Engineer: Which surface does the nanobody cover on this target, a DUF2714 domain-containing protein from an unclassified Mycoplasma?

The target sequence is: MASKVTAHCAKCNINYTYLFGESDQLILFNIFLDEYKKSQIELFDKEKFINYFKPIFLENIQEFKEFSEEKQLELLNDNYAKILNFFFPEEIELIKKNIVMNHNIEVFPIINTNLTETERSIISVPIMKIKFLTGEEYVRQYSNNVAYVQFTPDQQFLTCPVHLDLTAQFISEEKV

The starting nanobody is: EVQLVESGGGLVQAGGSLRLSCVASGIDIEDHVMAWYRQPPGNERDWVATIKDFNRRYADSVKGRFTVSRDNAKNTLYLQMNSLEPEDTATYYCWDQYNEIWGQGTLVTVSS

Co-folded model of the target and the binder:
Amino acid sequence: MASKVTAHCAKCNINYTYLFGESDQLILFNIFLDEYKKSQIELFDKEKFINYFKPIFLENIQEFKEFSEEKQLELLNDNYAKILNFFFPEEIELIKKNIVMNHNIEVFPIINTNLTETERSIISVPIMKIKFLTGEEYVRQYSNNVAYVQFTPDQQFLTCPVHLDLTAQFISEEKV
Amino acid sequence: EVQLVESGGGLVQAGGSLRLSCVASGIDIEDHVMAWYRQPPGNERDWVATIKDFNRRYADSVKGRFTVSRDNAKNTLYLQMNSLEPEDTATYYCWDQYNEIWGQGTLVTVSS
């Protein structure tokens, strides 16, 4: 479950929301990497993906069993495309040429600093961390003019997207 | 029908600039991982640049000289190539990772 933080910037007079941690929207990608690691199958190949996941969907998803084979294939293709589109090409190459030992994919709030003050907002992005058998680690980084949201040490203030400074005062946190 | 069509290739002097376009039809590319690859004569296809959302990534050999961008209203991917070198001579391909579709390519020749 992810943590939704609400904070108020007195300078903007605006409430902002920040999303951290395990998001339901990312579960699919974590499961994919678990199965990739476990199966030793090249699951980035569409045919191998479909053949591997079809029986898993049949066993674990009640609604899937009731669909026609044509609809089942459509859903498998849609899931494959979504998963493939999650990874950058160089990440796919890195994963394919190494042995994945551990992974974690969580949401983290960032700000696109290429935008003007009036256009800026809090954006939730996936941060993927992978540790390989060699001991090497990969962390997905967003390098194009991005500010990662920070907290003050006492966790009472967060980064405001307009001011790019720790002016958003913490109000509440809830699990979502 | 999903289709990617590259254009903008041609002959250019070393130090010059070109802008490549890749027009997509039959799909909306806004949310897709899109990339440029190139294949030098007699060589394998090499990655050049990737764009997804606001994030852009470049091969070391082109960093600082090439810029990938996207115009969502025109459903078009661009590659701005500056300070071209003879080693940049290649056929340039547009790639839509979501659909796993290549364009036909556009030839860039950089003369010394």

Analyst: It covers a partly helical stretch from Y80 to E90 and a neighboring patch that includes I110, Y138, Y142 and V146. Binder CDR1 and CDR3 lie around target L84 and N85, while CDR2 reaches from F88 and E90 onto that patch. Numbering is sequential along each chain, with no antibody scheme. All structures and outcomes here are computed predictions rather than measurements.

Engineer: The first design changes CDR1, with D to E at position 31 and V to T at position 33. How does it fare?

Analyst: It is strongly disfavored by the calculation, so the starting design remains the template. Binder position 31 loses its backbone hydrogen bond to target N85. T33 adds hydrogen bonds to N85 but gives up valine's packing against N85 and P89. Nonpolar contact may matter more here, though either substitution could be responsible.

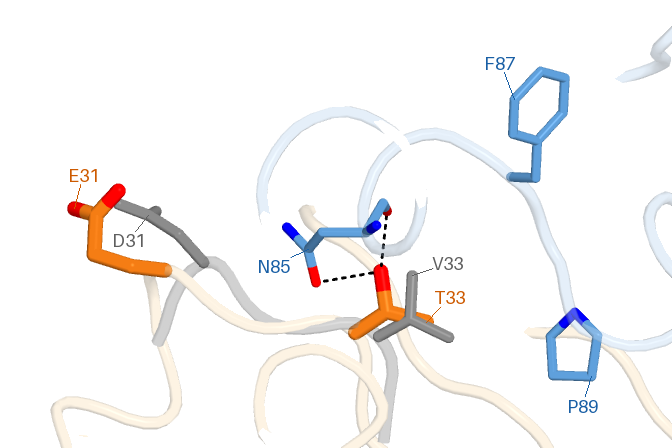
V to T at position 33 and D to E at position 31, with old side chains gray, new ones orange, and target N85, F87 and P89 blue. Only one of the repeated predictions is pictured each time, with dashes for its possible hydrogen bonds; the text counts only contacts that most of the models share.

Engineer: What about Q to N at position 97, in CDR3?

Analyst: The calculation favors it, and it becomes the template. Both amides hydrogen-bond to the backbone of target L84 and F87, but the shorter asparagine rests against P89 instead of L84. Binder W47 and T50 also gain hydrogen bonds to target E90, suggesting that the shorter reach lets the interface settle differently.

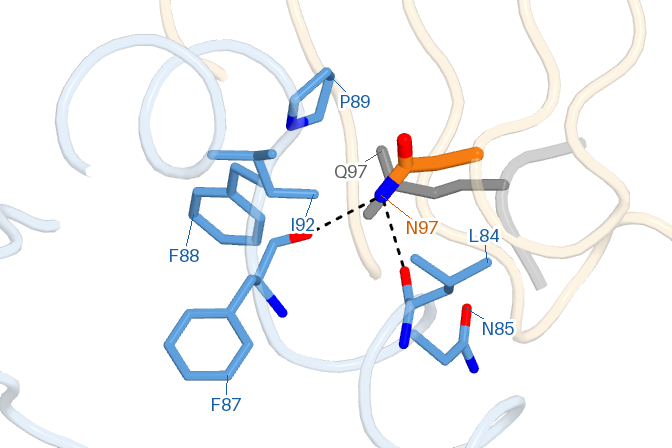
Q to N at position 97, beside target L84, F87 and P89.

Engineer: And R to Y at position 57, in CDR2?

Analyst: That is heavily disfavored. Arginine lies against target F88, forms a salt bridge with E90, and hydrogen-bonds to Y138 and the Q141 backbone. With tyrosine, the binder cannot be placed reliably. A rigid ring may fit this largely polar site poorly.

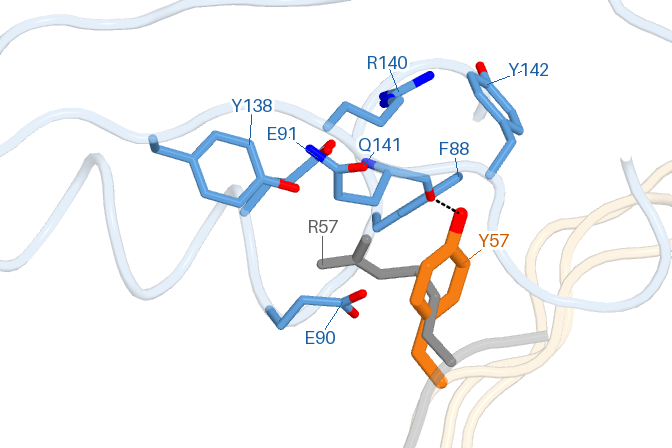
R to Y at position 57, near target F88, E90 and Y138.

Engineer: Suppose V to L at position 33 comes with N to G at position 55, in CDR2.

Analyst: The pair is strongly disfavored. In the template, V33 touches target N85, F88 and P89, and N55 touches Y142. Leucine branches farther from the backbone and glycine removes a side chain, but the new complex is too uncertain to show which matters.

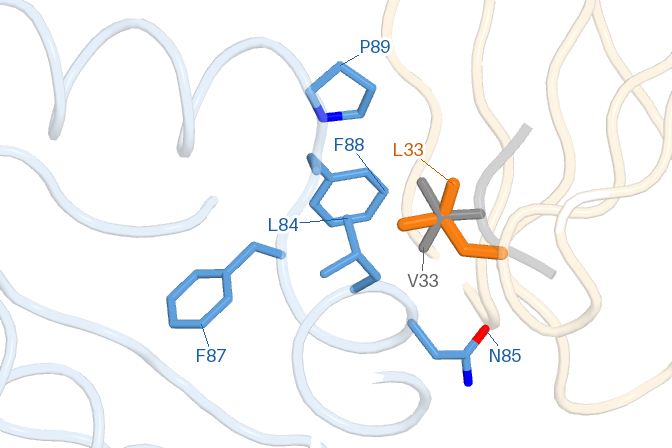
V to L at position 33, beside target N85, F88 and P89.

Engineer: How does R to G at position 57 do?

Analyst: The calculation disfavors it by a wide margin. No dependable arrangement emerges. Glycine has nothing with which to reach target E90 or Y138, and it may also loosen CDR2.

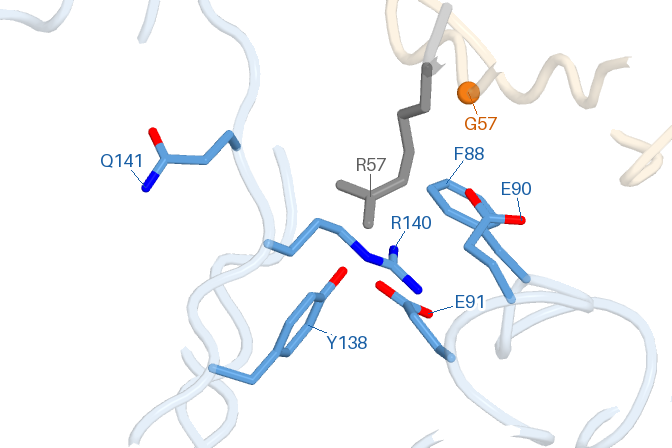
R to G at position 57, near target E90, Y138 and Q141.

Engineer: And R to L at position 57?

Analyst: It too is strongly disfavored, with the binder's placement left in doubt. Leucine supplies nonpolar bulk but cannot replace arginine's hydrogen bonds, so bulk alone appears insufficient beside target E90.

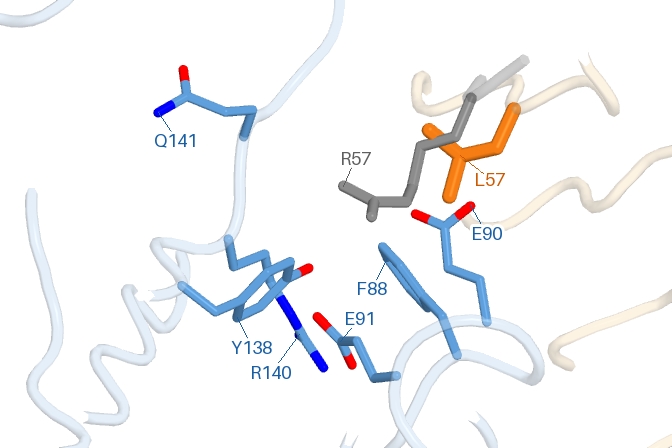
R to L at position 57, with target F88, E90 and Y138.

Engineer: What if R to G at position 57 is paired with Y to F at position 98, in CDR3?

Analyst: That design is heavily disfavored. Binder Y98 sits against target A81 and N85, and the prediction is too unsure to say whether phenylalanine does likewise. The glycine already carries a large penalty alone, so this says little about losing the hydroxyl.

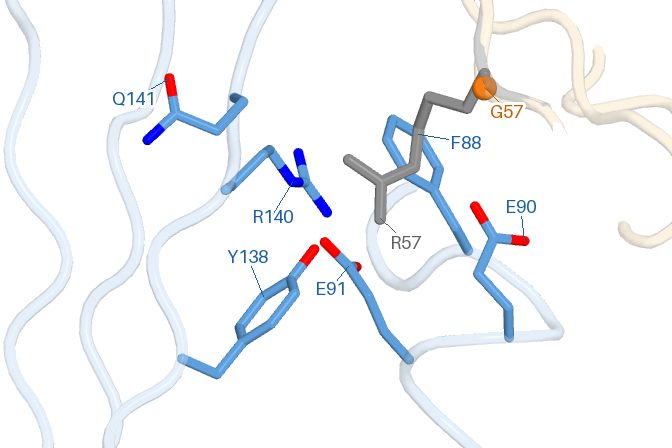
R to G at position 57, with the variant laid onto the earlier design's pose near target F88 and E90.

Engineer: What happens with K to R at position 52, in CDR2?

Analyst: The calculation strongly disfavors it. Lysine leans on target F88, whereas the arginine design has no trustworthy placement. Since the charge is unchanged, the broader guanidinium group may be hard to accommodate.

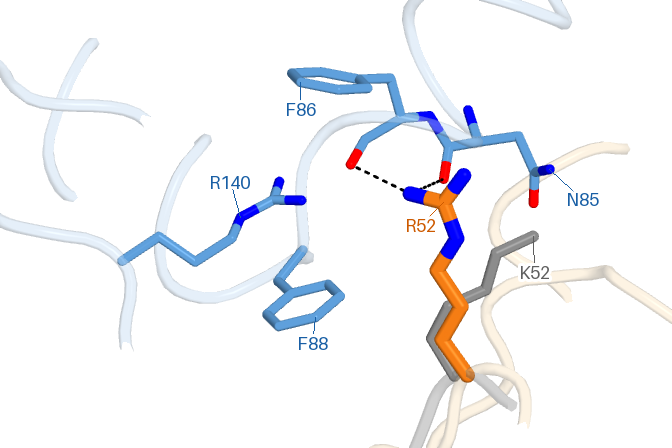
K to R at position 52, near target N85, F86 and F88.

Engineer: How about V to I at position 33?

Analyst: This is favored, and I33 joins N97 in the template. Isoleucine keeps contact with target N85, F88 and P89 and adds F86, although the backbone hydrogen bond to N85 is absent in this model. Binder framework residue Y37 also gains a hydrogen bond to target E93. Isoleucine probably fills more space while preserving valine's branching near the backbone, which leucine lacks.

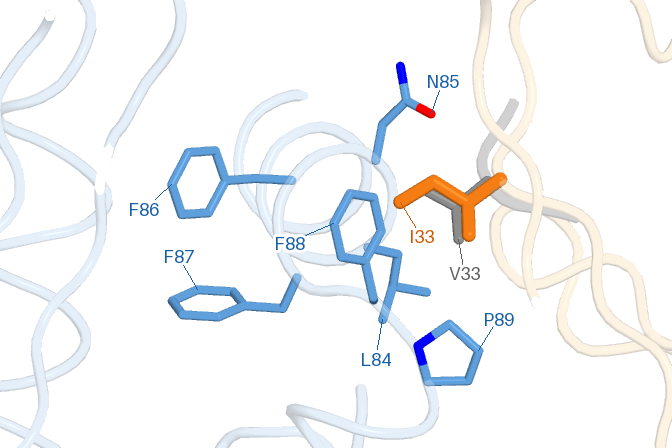
V to I at position 33, beside target N85, F86, F88 and P89.

Engineer: Take D to T at position 31 together with T to N at position 50, in CDR2.

Analyst: Together they are strongly disfavored. In the template, D31 only grazes target N85, while T50 touches F88 and hydrogen-bonds to E90. Position 50 thus seems to have more to lose, but the new geometry is unreliable and neither substitution is isolated.

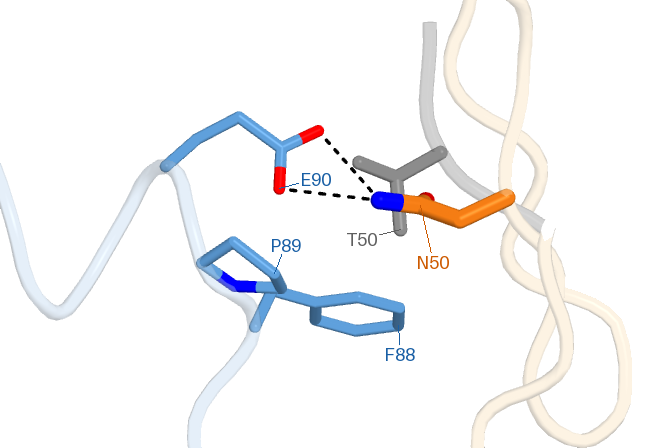
T to N at position 50, with target F88, P89 and E90.

Engineer: What does R to N at position 57 give?

Analyst: The calculation is about neutral, and the template keeps arginine. Asparagine hydrogen-bonds to target E90 in place of the salt bridge and drops the contacts with F88, Y138 and Q141. Binder Y37 also loses target E93. I infer that a well-placed hydrogen bond donor for E90 can suffice without a positive charge, at least in this template.

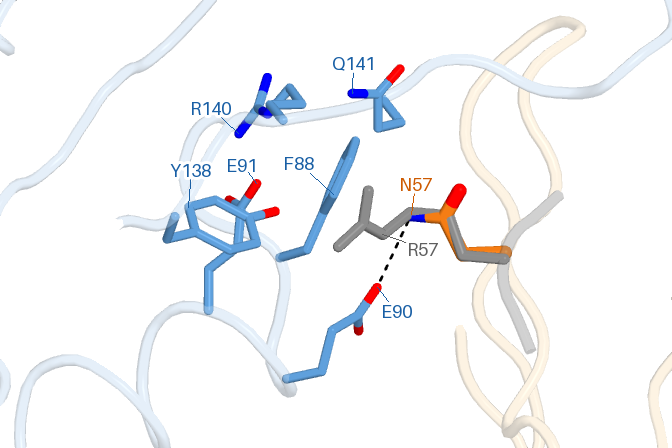
R to N at position 57, near target F88, E90 and Y138.

Engineer: And F to Q at position 54, in CDR2?

Analyst: It is sharply disfavored. The phenylalanine ring lies against target I110, N112 and V146, a mostly hydrophobic patch. Polar glutamine probably covers that surface poorly, though its own contacts cannot be predicted with confidence.

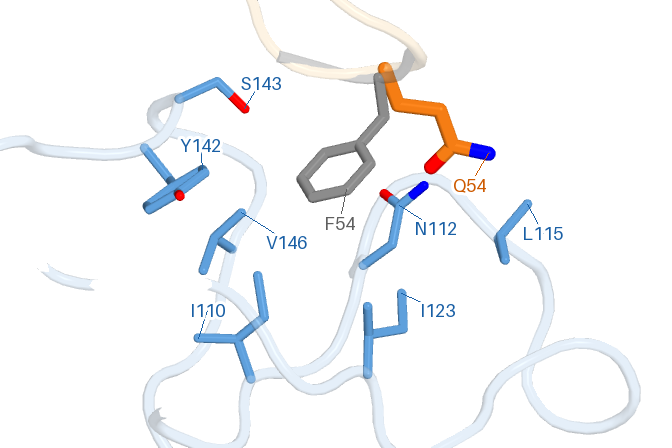
F to Q at position 54, with the variant laid onto the earlier design's pose near target I110, N112 and V146.

Engineer: Where does N to T at position 97 land?

Analyst: The calculation heavily disfavors it. Threonine touches target L84 but loses the hydrogen bonds to the L84 and F87 backbone, along with the P89 contact. Binder W95 also parts from target P89, and binder Y37 from E93. Both glutamine and asparagine make those backbone bonds, so an amide seems to suit this site.

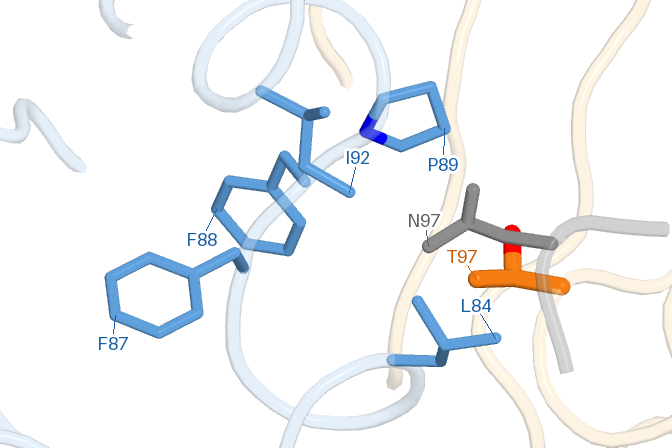
N to T at position 97, beside target L84, F87 and P89.

Engineer: Consider T to S at position 50 with Y to K at position 98.

Analyst: The pair is favored, and both enter the template. Serine keeps threonine's contacts with target F88 and E90, and lysine keeps tyrosine's with A81 and N85. Elsewhere, binder K52 gains a hydrogen bond to the target N85 backbone, and binder N55 and R57 settle against F88 and E90 respectively. Binder I33 loses P89, and Y37 loses E93. The benefit may come from this rearrangement, but neither substitution can take the credit alone.

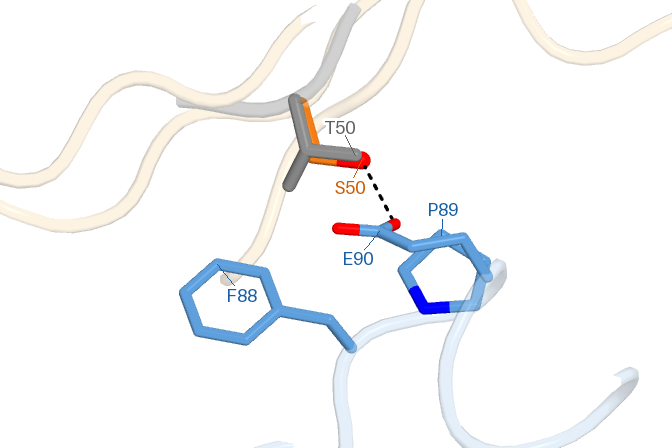
T to S at position 50, with target F88, P89 and E90.

Engineer: What about W to Y at position 95, in CDR3?

Analyst: It is neither clearly favored nor disfavored, so W95 stays. Tryptophan touches target P89, while tyrosine makes no consistent contact. That interaction appears dispensable.

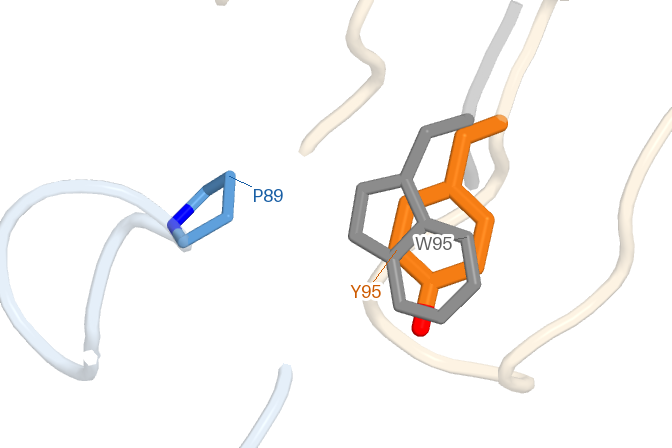
W to Y at position 95, near target P89.

Engineer: And F to Q at position 54 combined with E to D at position 100, in CDR3?

Analyst: The combination is strongly disfavored, and its structure is uncertain. In the template, F54 covers target I110 and V146, while E100 hydrogen-bonds to Y80 and touches L84. Aspartate has a shorter reach, but the glutamine, already costly alone in an earlier template, could explain the result.

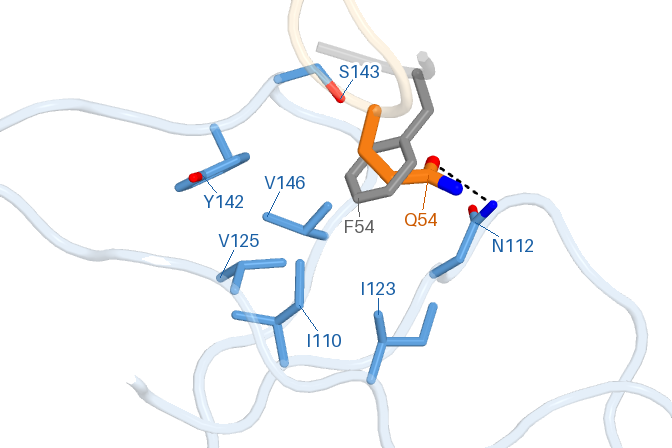
F to Q at position 54, near target I110, V125 and V146.

Engineer: How does R to L at position 57 fare in the current template?

Analyst: Again the calculation strongly disfavors it. Arginine now forms salt bridges with target E90 and E91 and a hydrogen bond to Y138, whereas leucine retains only the F88 contact. Binder I33 and N97 also lose hydrogen bonds to target N85 and F87 respectively. Taking a polar partner away from the acidic pair may unsettle the wider interface.

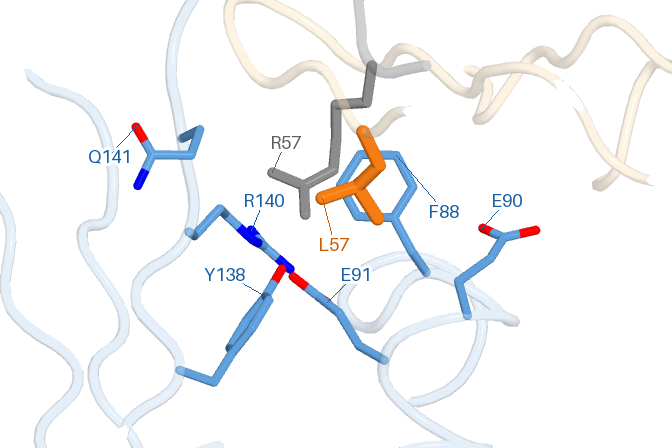
R to L at position 57, with target F88, E90, E91 and Y138.

Engineer: Which design comes out best overall?

Analyst: The one carrying V to I at position 33, T to S at position 50, Q to N at position 97 and Y to K at position 98. It is strongly favored over the start, and its interface is predicted with confidence.

Its sequence is: EVQLVESGGGLVQAGGSLRLSCVASGIDIEDHIMAWYRQPPGNERDWVASIKDFNRRYADSVKGRFTVSRDNAKNTLYLQMNSLEPEDTATYYCWDNKNEIWGQGTLVTVSS

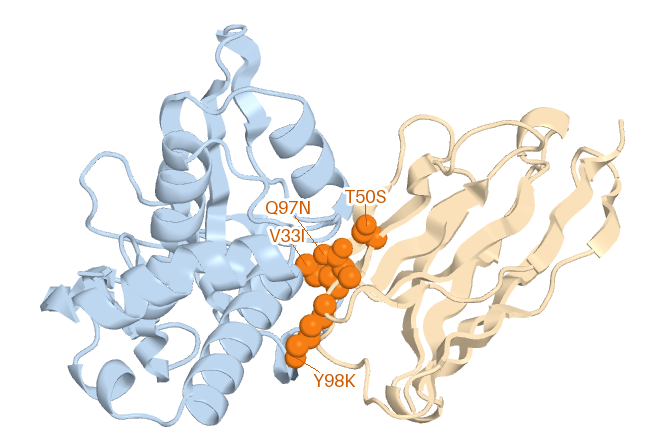
The whole final complex, with the target pale blue, the binder pale orange, and side chains that differ from the start as orange spheres.

Engineer: So what does this target want from a binder?

Analyst: The predictions favor a close fit along target L84 to E91. That means isoleucine at binder position 33 against N85 through F88, and an amide at 97, preferably asparagine, for the backbone of L84 and F87. They favor polar partners for target E90, supplied by binder W47, S50 and either arginine or asparagine at 57. They also favor keeping binder K52 beside target F88 and the F54 ring over I110 and V146. Serine at 50 and lysine at 98 are supported only as a pair, while position 95 tolerates tyrosine.

The substitutions to avoid, by these predictions, are glycine, leucine or tyrosine at 57, glutamine at 54, threonine at 97 and arginine at 52. Threonine and leucine at 33 are suspect too, though each appears only alongside another substitution.